The target is an HxlR family transcriptional regulator from Nitrosomonadaceae.

Target sequence: MTKSNQISRSSCPVSCALDILGDKWTLLVVRDLIFFRKRYFGDFQNSPEKIATNTLSDRLKKLEECHLLLRRRDPANARKIIYMPTEKCVDLAPPIMELVRWGAKYVPESNVHENLVQRFEQDPVEFMGEIRLSLRKENEANKE

Starting antibody Fv: VH: QITLKESGPTLVKPTQTLTLTCTFSGFSLKTSPTINSWIRQPPGKALEWLASIFRDDKKRYNPSLKSRLTVTKDTSKNQVVLTMTNMDPVDTATYYCARARLSGFGYWGQGTLVTVSS VL: DIQMTQSPSSLSTSVGDRVTITCRASQDIYYYLAWYQQKPGKAPKLLIYDASSLYSGVASRFSGSGSGTDFTFTISSLQPEDVATYFCQQLLAFPLTFGQGTKLEIK

Co-folded model of the target and the binder:
């Protein structure tokens, strides 16, 4: 919990998680970090949900304060900021995939990337391992 | 290591049903969480995905061919089977089975050329 | 359905040259793209997965880049054994779809 959430509403873990994640935008930014490899401010703005600039800025700051992402200057272009998910952020992949499954089942307008859902359902441990490996490879490439 | 081999007829008459079998070695269809797929290539043309079958027996079909395709698996024989009905000369192609584990098909059979002619 | 469009359709160049092939998706596929090499009479061979990751056993002169809708495949220094047709493919959504291919030849 961050300093901005000085008194939790309850000790229930669902309630604690919602104090960080419980708005229209935060989990979508997390989705984009984990599954869509979005790293630059403009990448998040291009998402179909059309997040406003000031809202996006606030959410990225909150995620950084909660240690769900790290920001750094792009080694190839010092004027650009790269937002990278942390391992704590990546641990949100299974809950997000379960929300995807629920939305696909119960929300008729929803559209699902079925290949991702199938990979998660068939072997969640391997699915998470692939995500973590991809992130490690990306981090190694960015240091060069 | 992991190998895939297609088997079945190489010559089929128009309107007949094609049945192709892919036999897998070096991994288990029962336990492996992979996308097992049939992909064809008409001579000199692009690859066309036909069908996929998953470990949990879910299936996906190319919508342009869906009424003509059936994919099944036999985990006791470690085989995936494609059936394609009402064959036509335009279906002449090399038919591949392929396996994806990462975001790509890393394993392919050698392919079998199926000619459809009267 | 997601259409994959490759450019150029054919390319003739010299040993040692840098080769660039592009692939455009009709909608955002993020990084869910693979590149294949196919020699005549042979099955395709995976070279690049996840847009930029080199597949095991593939020579380092091959590389991929891009995300979203625009992707690039590069051979840094063309070798005689690289004469082949190259295909991109998206693995985000069914139906899975391939580019039409780029035939690479040596002058």
């Amino acid at each position: 919990m961050t300093k901005s959430n000085q008194i939790s509403r309850s000790s229930c873990p669902v309630s604690c998680a919602l104090d960080i994640l419980g708005d229209k935008w935060t989990l979508l930014v997390v989705r984009d970090l984990i599954f869509f490899r979005k790293r630059y401010f403009g990448d998040f703005q291009n998402s179909p949900e059309k997040i406003a600039t000031n809202t996006l800025s606030d959410r990225l700051k909150k995620l950084e304060e909660c240690h769900l992402l790290l920001r750094r200057r792009d080694p190839a272009n010092a004027r650009k900021i790269i937002y990278m998910p942390t391992e704590k952020c990546v641990d949100l992949a299974p809950p997000i995939m379960e929300l995807v499954r629920w939305g696909a089942k119960y929300v008729p307008e929803s559209n699902v990337h079925e290949n991702l859902v199938q990979r998660f359902e068939q072997d969640p441990v391997e699915f998470m391992g692939e995500i973590r490996l991809s992130l490690r490879k990306e981090n190694e490439a960015n240091k060069e | 290591q992991i190998t895939l081999k297609e088997s079945g007829p190489t010559l089929v008459k128009p309107t007949q049903t094609l049945t192709l079998t892919c036999t897998f070695s070096g991994f288990s269809l029962k336990t492996s969480p992979t996308i097992n797929s049939w992909i064809r290539q008409p001579p000199g043309k692009a690859l066309e995905w036909l069908a996929s079958i998953f470990r949990d027996d879910k299936k996906r079909y190319n919508p342009s061919l869906k009424s003509r395709l059936t994919v099944t698996k036999d985990t006791s024989k470690n085989q995936v089977v494609l059936t394609m009905t009402n064959m036509d000369p335009v279906d002449t192609a090399t038919y591949y089975c392929a396996r994806a584990r990462l975001s790509g098909f890393g394993y392919w059979g050698q392919g079998t050329l199926v000619t459809v002619s009267s | 359905d997601i259409q994959m469009t490759q450019s150029p359709s054919s390319l003739s160049t010299s040993v040692g040259d840098r080769v660039t092939i592009t692939c455009r998706a009709s909608q955002d596929i993020y990084y869910y793209l693979a590149w294949y090499q196919q020699k005549p009479g042979k099955a395709p061979k995976l070279l690049i997965y996840d847009a930029s990751s080199l597949y095991s056993g593939v020579a380092s002169r091959f590389s991929g880049s891009g995300s979203g809708t625009d992707f690039t495949f590069t051979i840094s220094s063309l070798q005689p054994e690289d004469v082949a047709t190259y295909f991109c493919q998206q693995l985000l959504a069914f139906p899975l779809t391939f580019g039409q291919g780029t035939k690479l030849e040596i002058k």

None of these binders has been made or tested, so every structure and binding effect here is a prediction.

Were the binder to take on H:F54L and H:L102G in round 1, the predicted result would be a loss of binding. (H: and L: mark the sequentially numbered heavy and light chains; target residues have no prefix.) Originally, H:F54 rests against Q118 and H:L102 against E130. The variant cannot be placed reliably, and neither substitution can be blamed alone. The starting design remains the incumbent, the best so far.

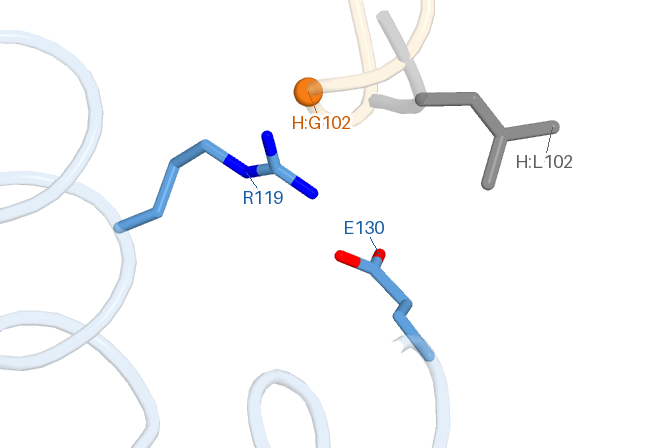
H:L102G near R119 and E130, with the variant laid onto the earlier pose, the old side chain in gray, the new in orange and target residues in blue. Only one of the repeated predictions is pictured each time, with dashes for its possible hydrogen bonds; some don't hold up in repeat predictions, and the text doesn't count them.

In round 2, H:R60N yields a looser predicted binder. H:R60 forms a salt bridge with E114, which a short, neutral asparagine cannot reproduce. That probably explains the loss, although the variant's position is uncertain.

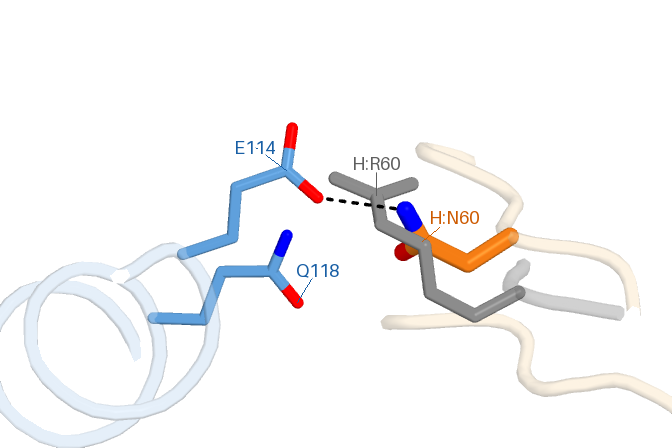
H:R60N with target residues E114 and Q118.

Due to L:Y32M in round 3, the modelled interaction is undermined. The tyrosine hydrogen-bonds to the F35 backbone and lies against F36 and L116. No dependable pose emerges for methionine, which lacks both the hydroxyl and the flat ring.

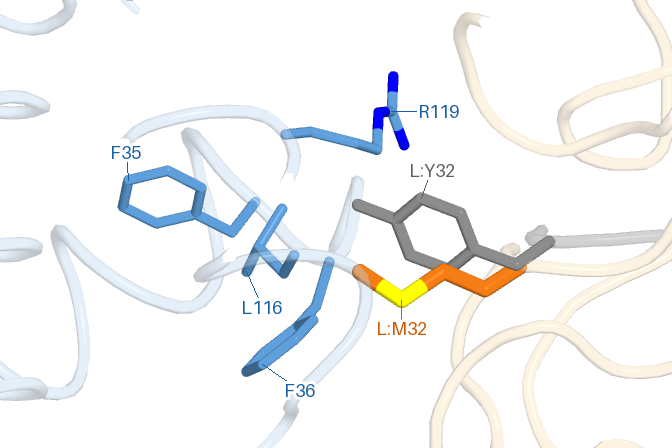
L:Y32M with target residues F35, F36, L116 and R119.

Round 4 sets H:R55E with H:L102M against the incumbent, and predicted binding is judged worse. H:R55 hydrogen-bonds to the Q122 backbone, a donor role glutamate cannot fill, while H:L102 contacts E130. With the new geometry unresolved, either change could be responsible.

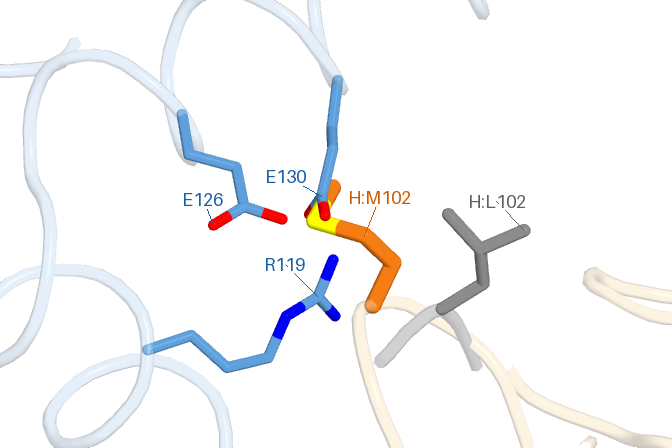
H:L102M, laid onto the earlier pose, near R119, E126 and E130.

Were the binder to adopt H:K58N in round 5, binding would be expected to weaken. The lysine only grazes Q118 and E121, and the variant has no reliable placement, so direct contacts do not explain the result.

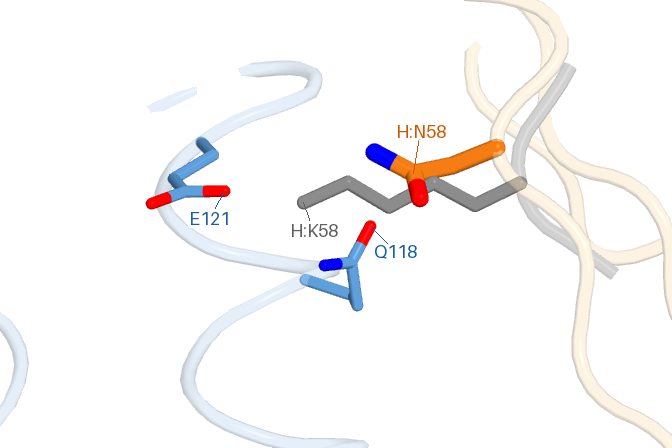
H:K58N with target residues Q118 and E121.

H:F54I, applied in round 6, yields a far tighter predicted binder. Where phenylalanine meets Q118, isoleucine meets E114, and the pose shifts. H:T34 gains a hydrogen bond to Q118, H:I35 settles against E114 and N115, and H:D56 no longer sits near the like charge of E121. In exchange, the packing of H:P33 against Q122 and of H:R60 against E114 is lost. The compact, β-branched side chain may let the heavy chain seat better along this helix. This variant becomes the incumbent.

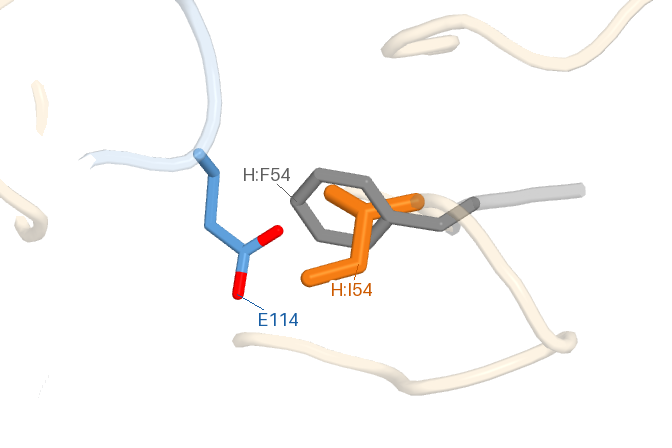
H:F54I beside E114, with the old binder laid onto the new pose.

Due to H:P33A in round 7, the predicted interaction is severely undermined. The proline now only brushes Q118, E121 and Q122, too little to explain the loss, and the variant's pose is uncertain. Proline restricts the backbone, so it may hold CDR-H1 in shape for H:T34 and H:I35.

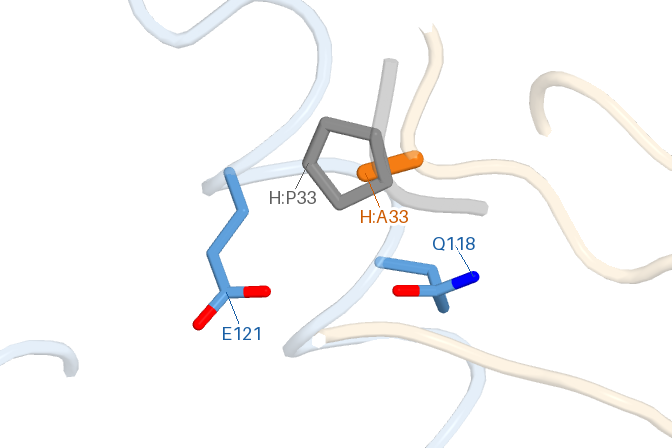
H:P33A with target residues Q118 and E121.

Round 8 compares H:R55A plus L:Y31N with the incumbent, and computed binding is far worse. In the shifted pose, H:R55 forms a salt bridge with E114 and leans on V117. Alanine loses both and merely skims Q118 and E121, while H:T34 and H:I35 lose their hold on Q118. L:N31 keeps the tyrosine's contact with R37. This points toward the arginine, though the pairing prevents a firm assignment.

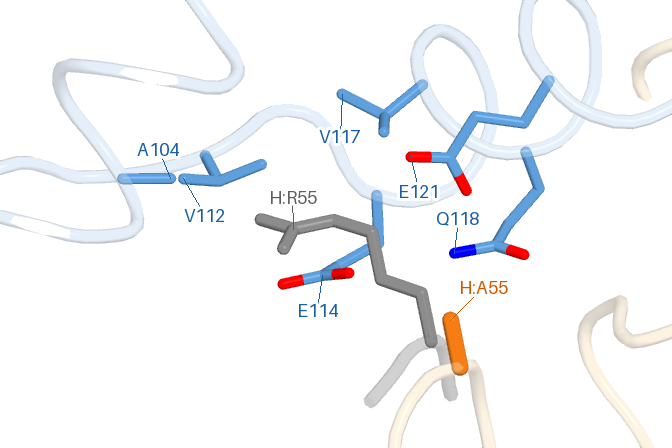
H:R55A with target residues including E114, V117, Q118 and E121.

Were the binder to take on L:Y31Q in round 9, the predicted result would be improved binding. Glutamine preserves the contact with R37 and adds a hydrogen bond to the F35 backbone, while L:D50 no longer lies close to the like-charged E130. A flexible amide seems well suited to the backbone of this target loop. The substitution joins H:F54I in the incumbent.

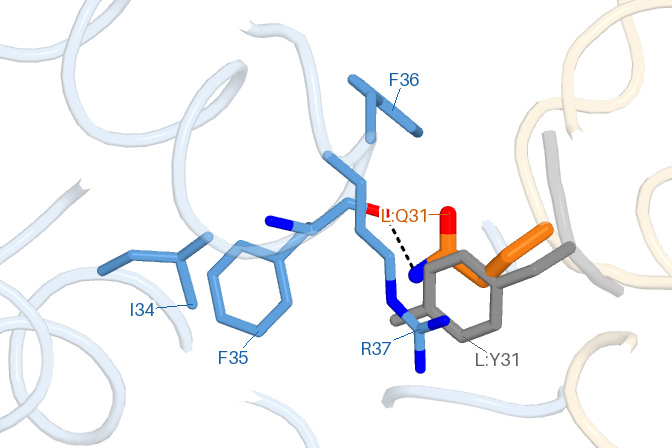
L:Y31Q with target residues I34, F35, F36 and R37.

L:Q31I and L:L91Y, applied together in round 10, yield a far looser predicted binder. An isoleucine side chain cannot make the hydrogen bond from L:Q31 to F35. L:L91 sits against N115 and bonds through its backbone to H113, and tyrosine may crowd that spot. Without a trustworthy pose or separate variants, the two effects cannot be told apart.

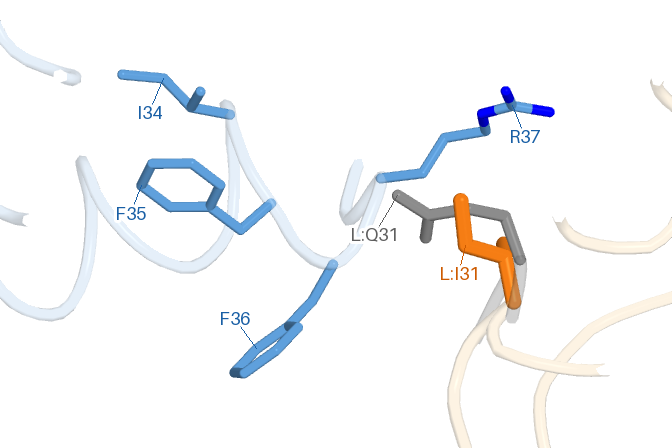
L:Q31I with target residues I34, F35, F36 and R37.

Due to H:R99N and L:Y32D in round 11, the modelled interaction is greatly weakened. H:R99 has only a glancing contact with Q122, whereas L:Y32 bonds to the F35 backbone and nestles among F36, H113 and L116. The variant's placement is unclear, but round 3 makes loss of the tyrosine the likelier cause.

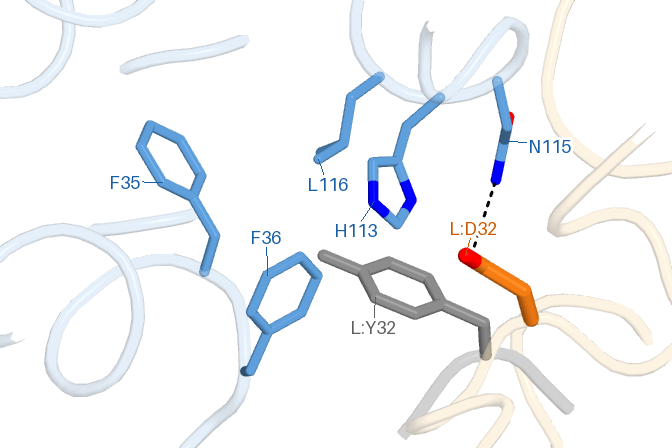
L:Y32D with target residues F35, F36, H113, N115 and L116.

In round 12, L:L91K is weighed against the incumbent, and its predicted binding is far worse. Leucine's contacts with H113 and N115 give way to no well-defined arrangement. Lysine may be too long for the space beside N115, and its charge may be unwelcome near R119.

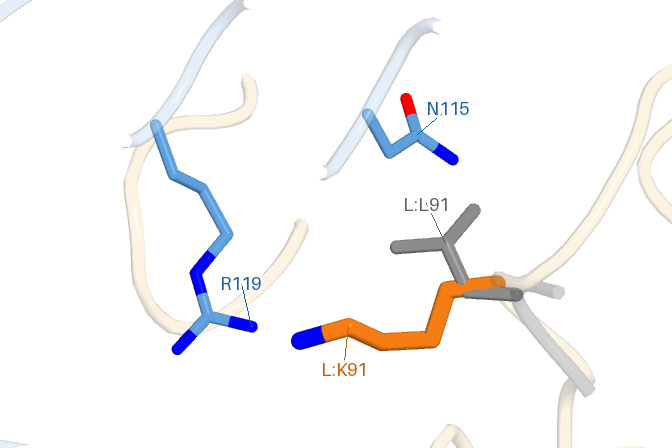
L:L91K with target residues N115 and R119.

Were the binder to carry H:L102P in round 13, a large loss of binding would be expected. Leucine touches R119, E126 and E130, and its backbone hydrogen-bonds to N115. Proline trades these for a backbone bond to Q118, and H:S103 loses its hydrogen bond to R119. New packing by H:P33, H:R101 and H:S103 apparently does not compensate, perhaps because proline distorts CDR-H3.

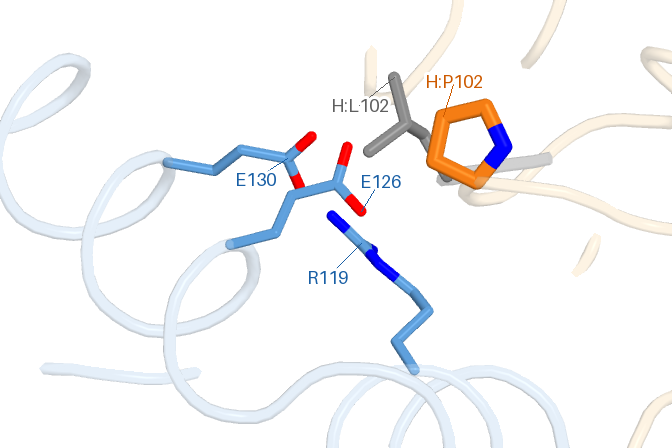
H:L102P with target residues R119, E126 and E130.

L:S52D and L:L91S, applied in round 14, yield a tighter predicted binder. L:S52 hardly reaches R37, but aspartate forms a salt bridge with it. L:S91 replaces leucine's contacts with a backbone hydrogen bond to N115. In CDR-H3, H:S103 gains packing against N115, though both it and H:L102 lose hydrogen bonds to that residue, and H:L102 leaves E126. Charge pairing and reduced bulk may both help, and both substitutions pass into the incumbent.

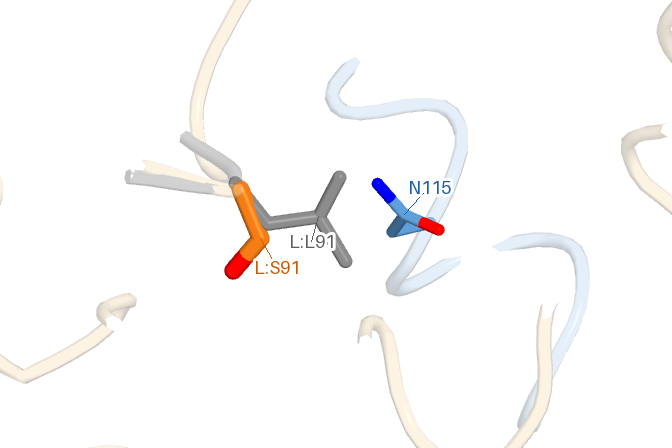
L:L91S beside target residue N115.

Due to L:D52I in round 15, the predicted interaction is undermined. The salt bridge with R37 dwindles to a faint touch. This suggests that the aspartate's charge is useful, without showing what L:S91 contributes.

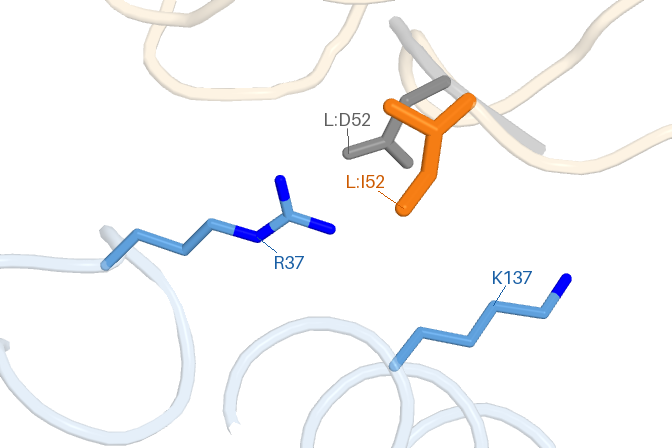
L:D52I with target residues R37 and K137.

Round 16 sets L:Y30V against the incumbent, and computed binding is judged far worse. Tyrosine spans F36 and K38, whereas valine meets F36 and R37. Its neighbours change too: L:Q31 bonds to R37 instead of the F35 backbone, L:Y32 leaves F36, and L:D52 loses its salt bridge. H:L102 regains E126, but L:D50 again approaches E130. The large ring seems to keep the light chain aligned with the target loop.

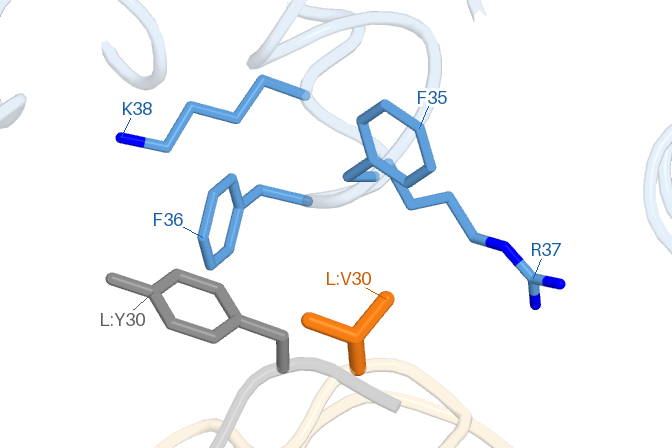
L:Y30V with target residues F35, F36, R37 and K38.

The best design overall is the incumbent from round 14, carrying H:F54I, L:Y31Q, L:S52D and L:L91S. Its interface is modelled with confidence, and it is predicted to bind far better than the start.

Final sequence: VH: QITLKESGPTLVKPTQTLTLTCTFSGFSLKTSPTINSWIRQPPGKALEWLASIIRDDKKRYNPSLKSRLTVTKDTSKNQVVLTMTNMDPVDTATYYCARARLSGFGYWGQGTLVTVSS VL: DIQMTQSPSSLSTSVGDRVTITCRASQDIYQYLAWYQQKPGKAPKLLIYDADSLYSGVASRFSGSGSGTDFTFTISSLQPEDVATYFCQQSLAFPLTFGQGTKLEIK

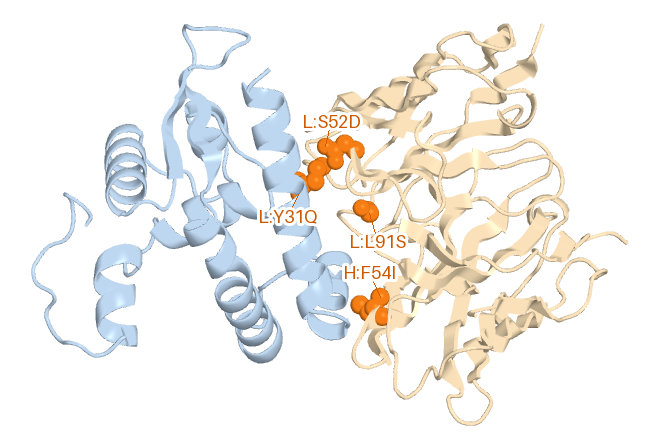
The whole final complex, with the target in pale blue, the binder in pale orange and the side chains that differ from the start as orange spheres.

Along the target helix bearing E114, N115, Q118 and R119, the predictions favor compact packing flanked by complementary charges. Isoleucine at H:54 joins H:I35 and L:F94 around E114, while arginines at H:55 and H:60 pair with its charge. Proline is preferred at H:33, leucine at H:102 lies against R119, and a small serine fits at L:91, though its separate benefit is unknown. Salt bridges from L:D50 to R119 and from H:R101 to E126 also appear, at positions that are never varied.

At the target loop around F36 and R37, the predictions favor tyrosines at L:30 and L:32, a glutamine at L:31 that reaches the F35 backbone, and aspartate at L:52 facing R37. They disfavor removing those rings or the tested salt bridges, placing lysine at L:91 or proline at H:102, and treating lightly contacting residues such as H:P33 and H:K58 as free to change.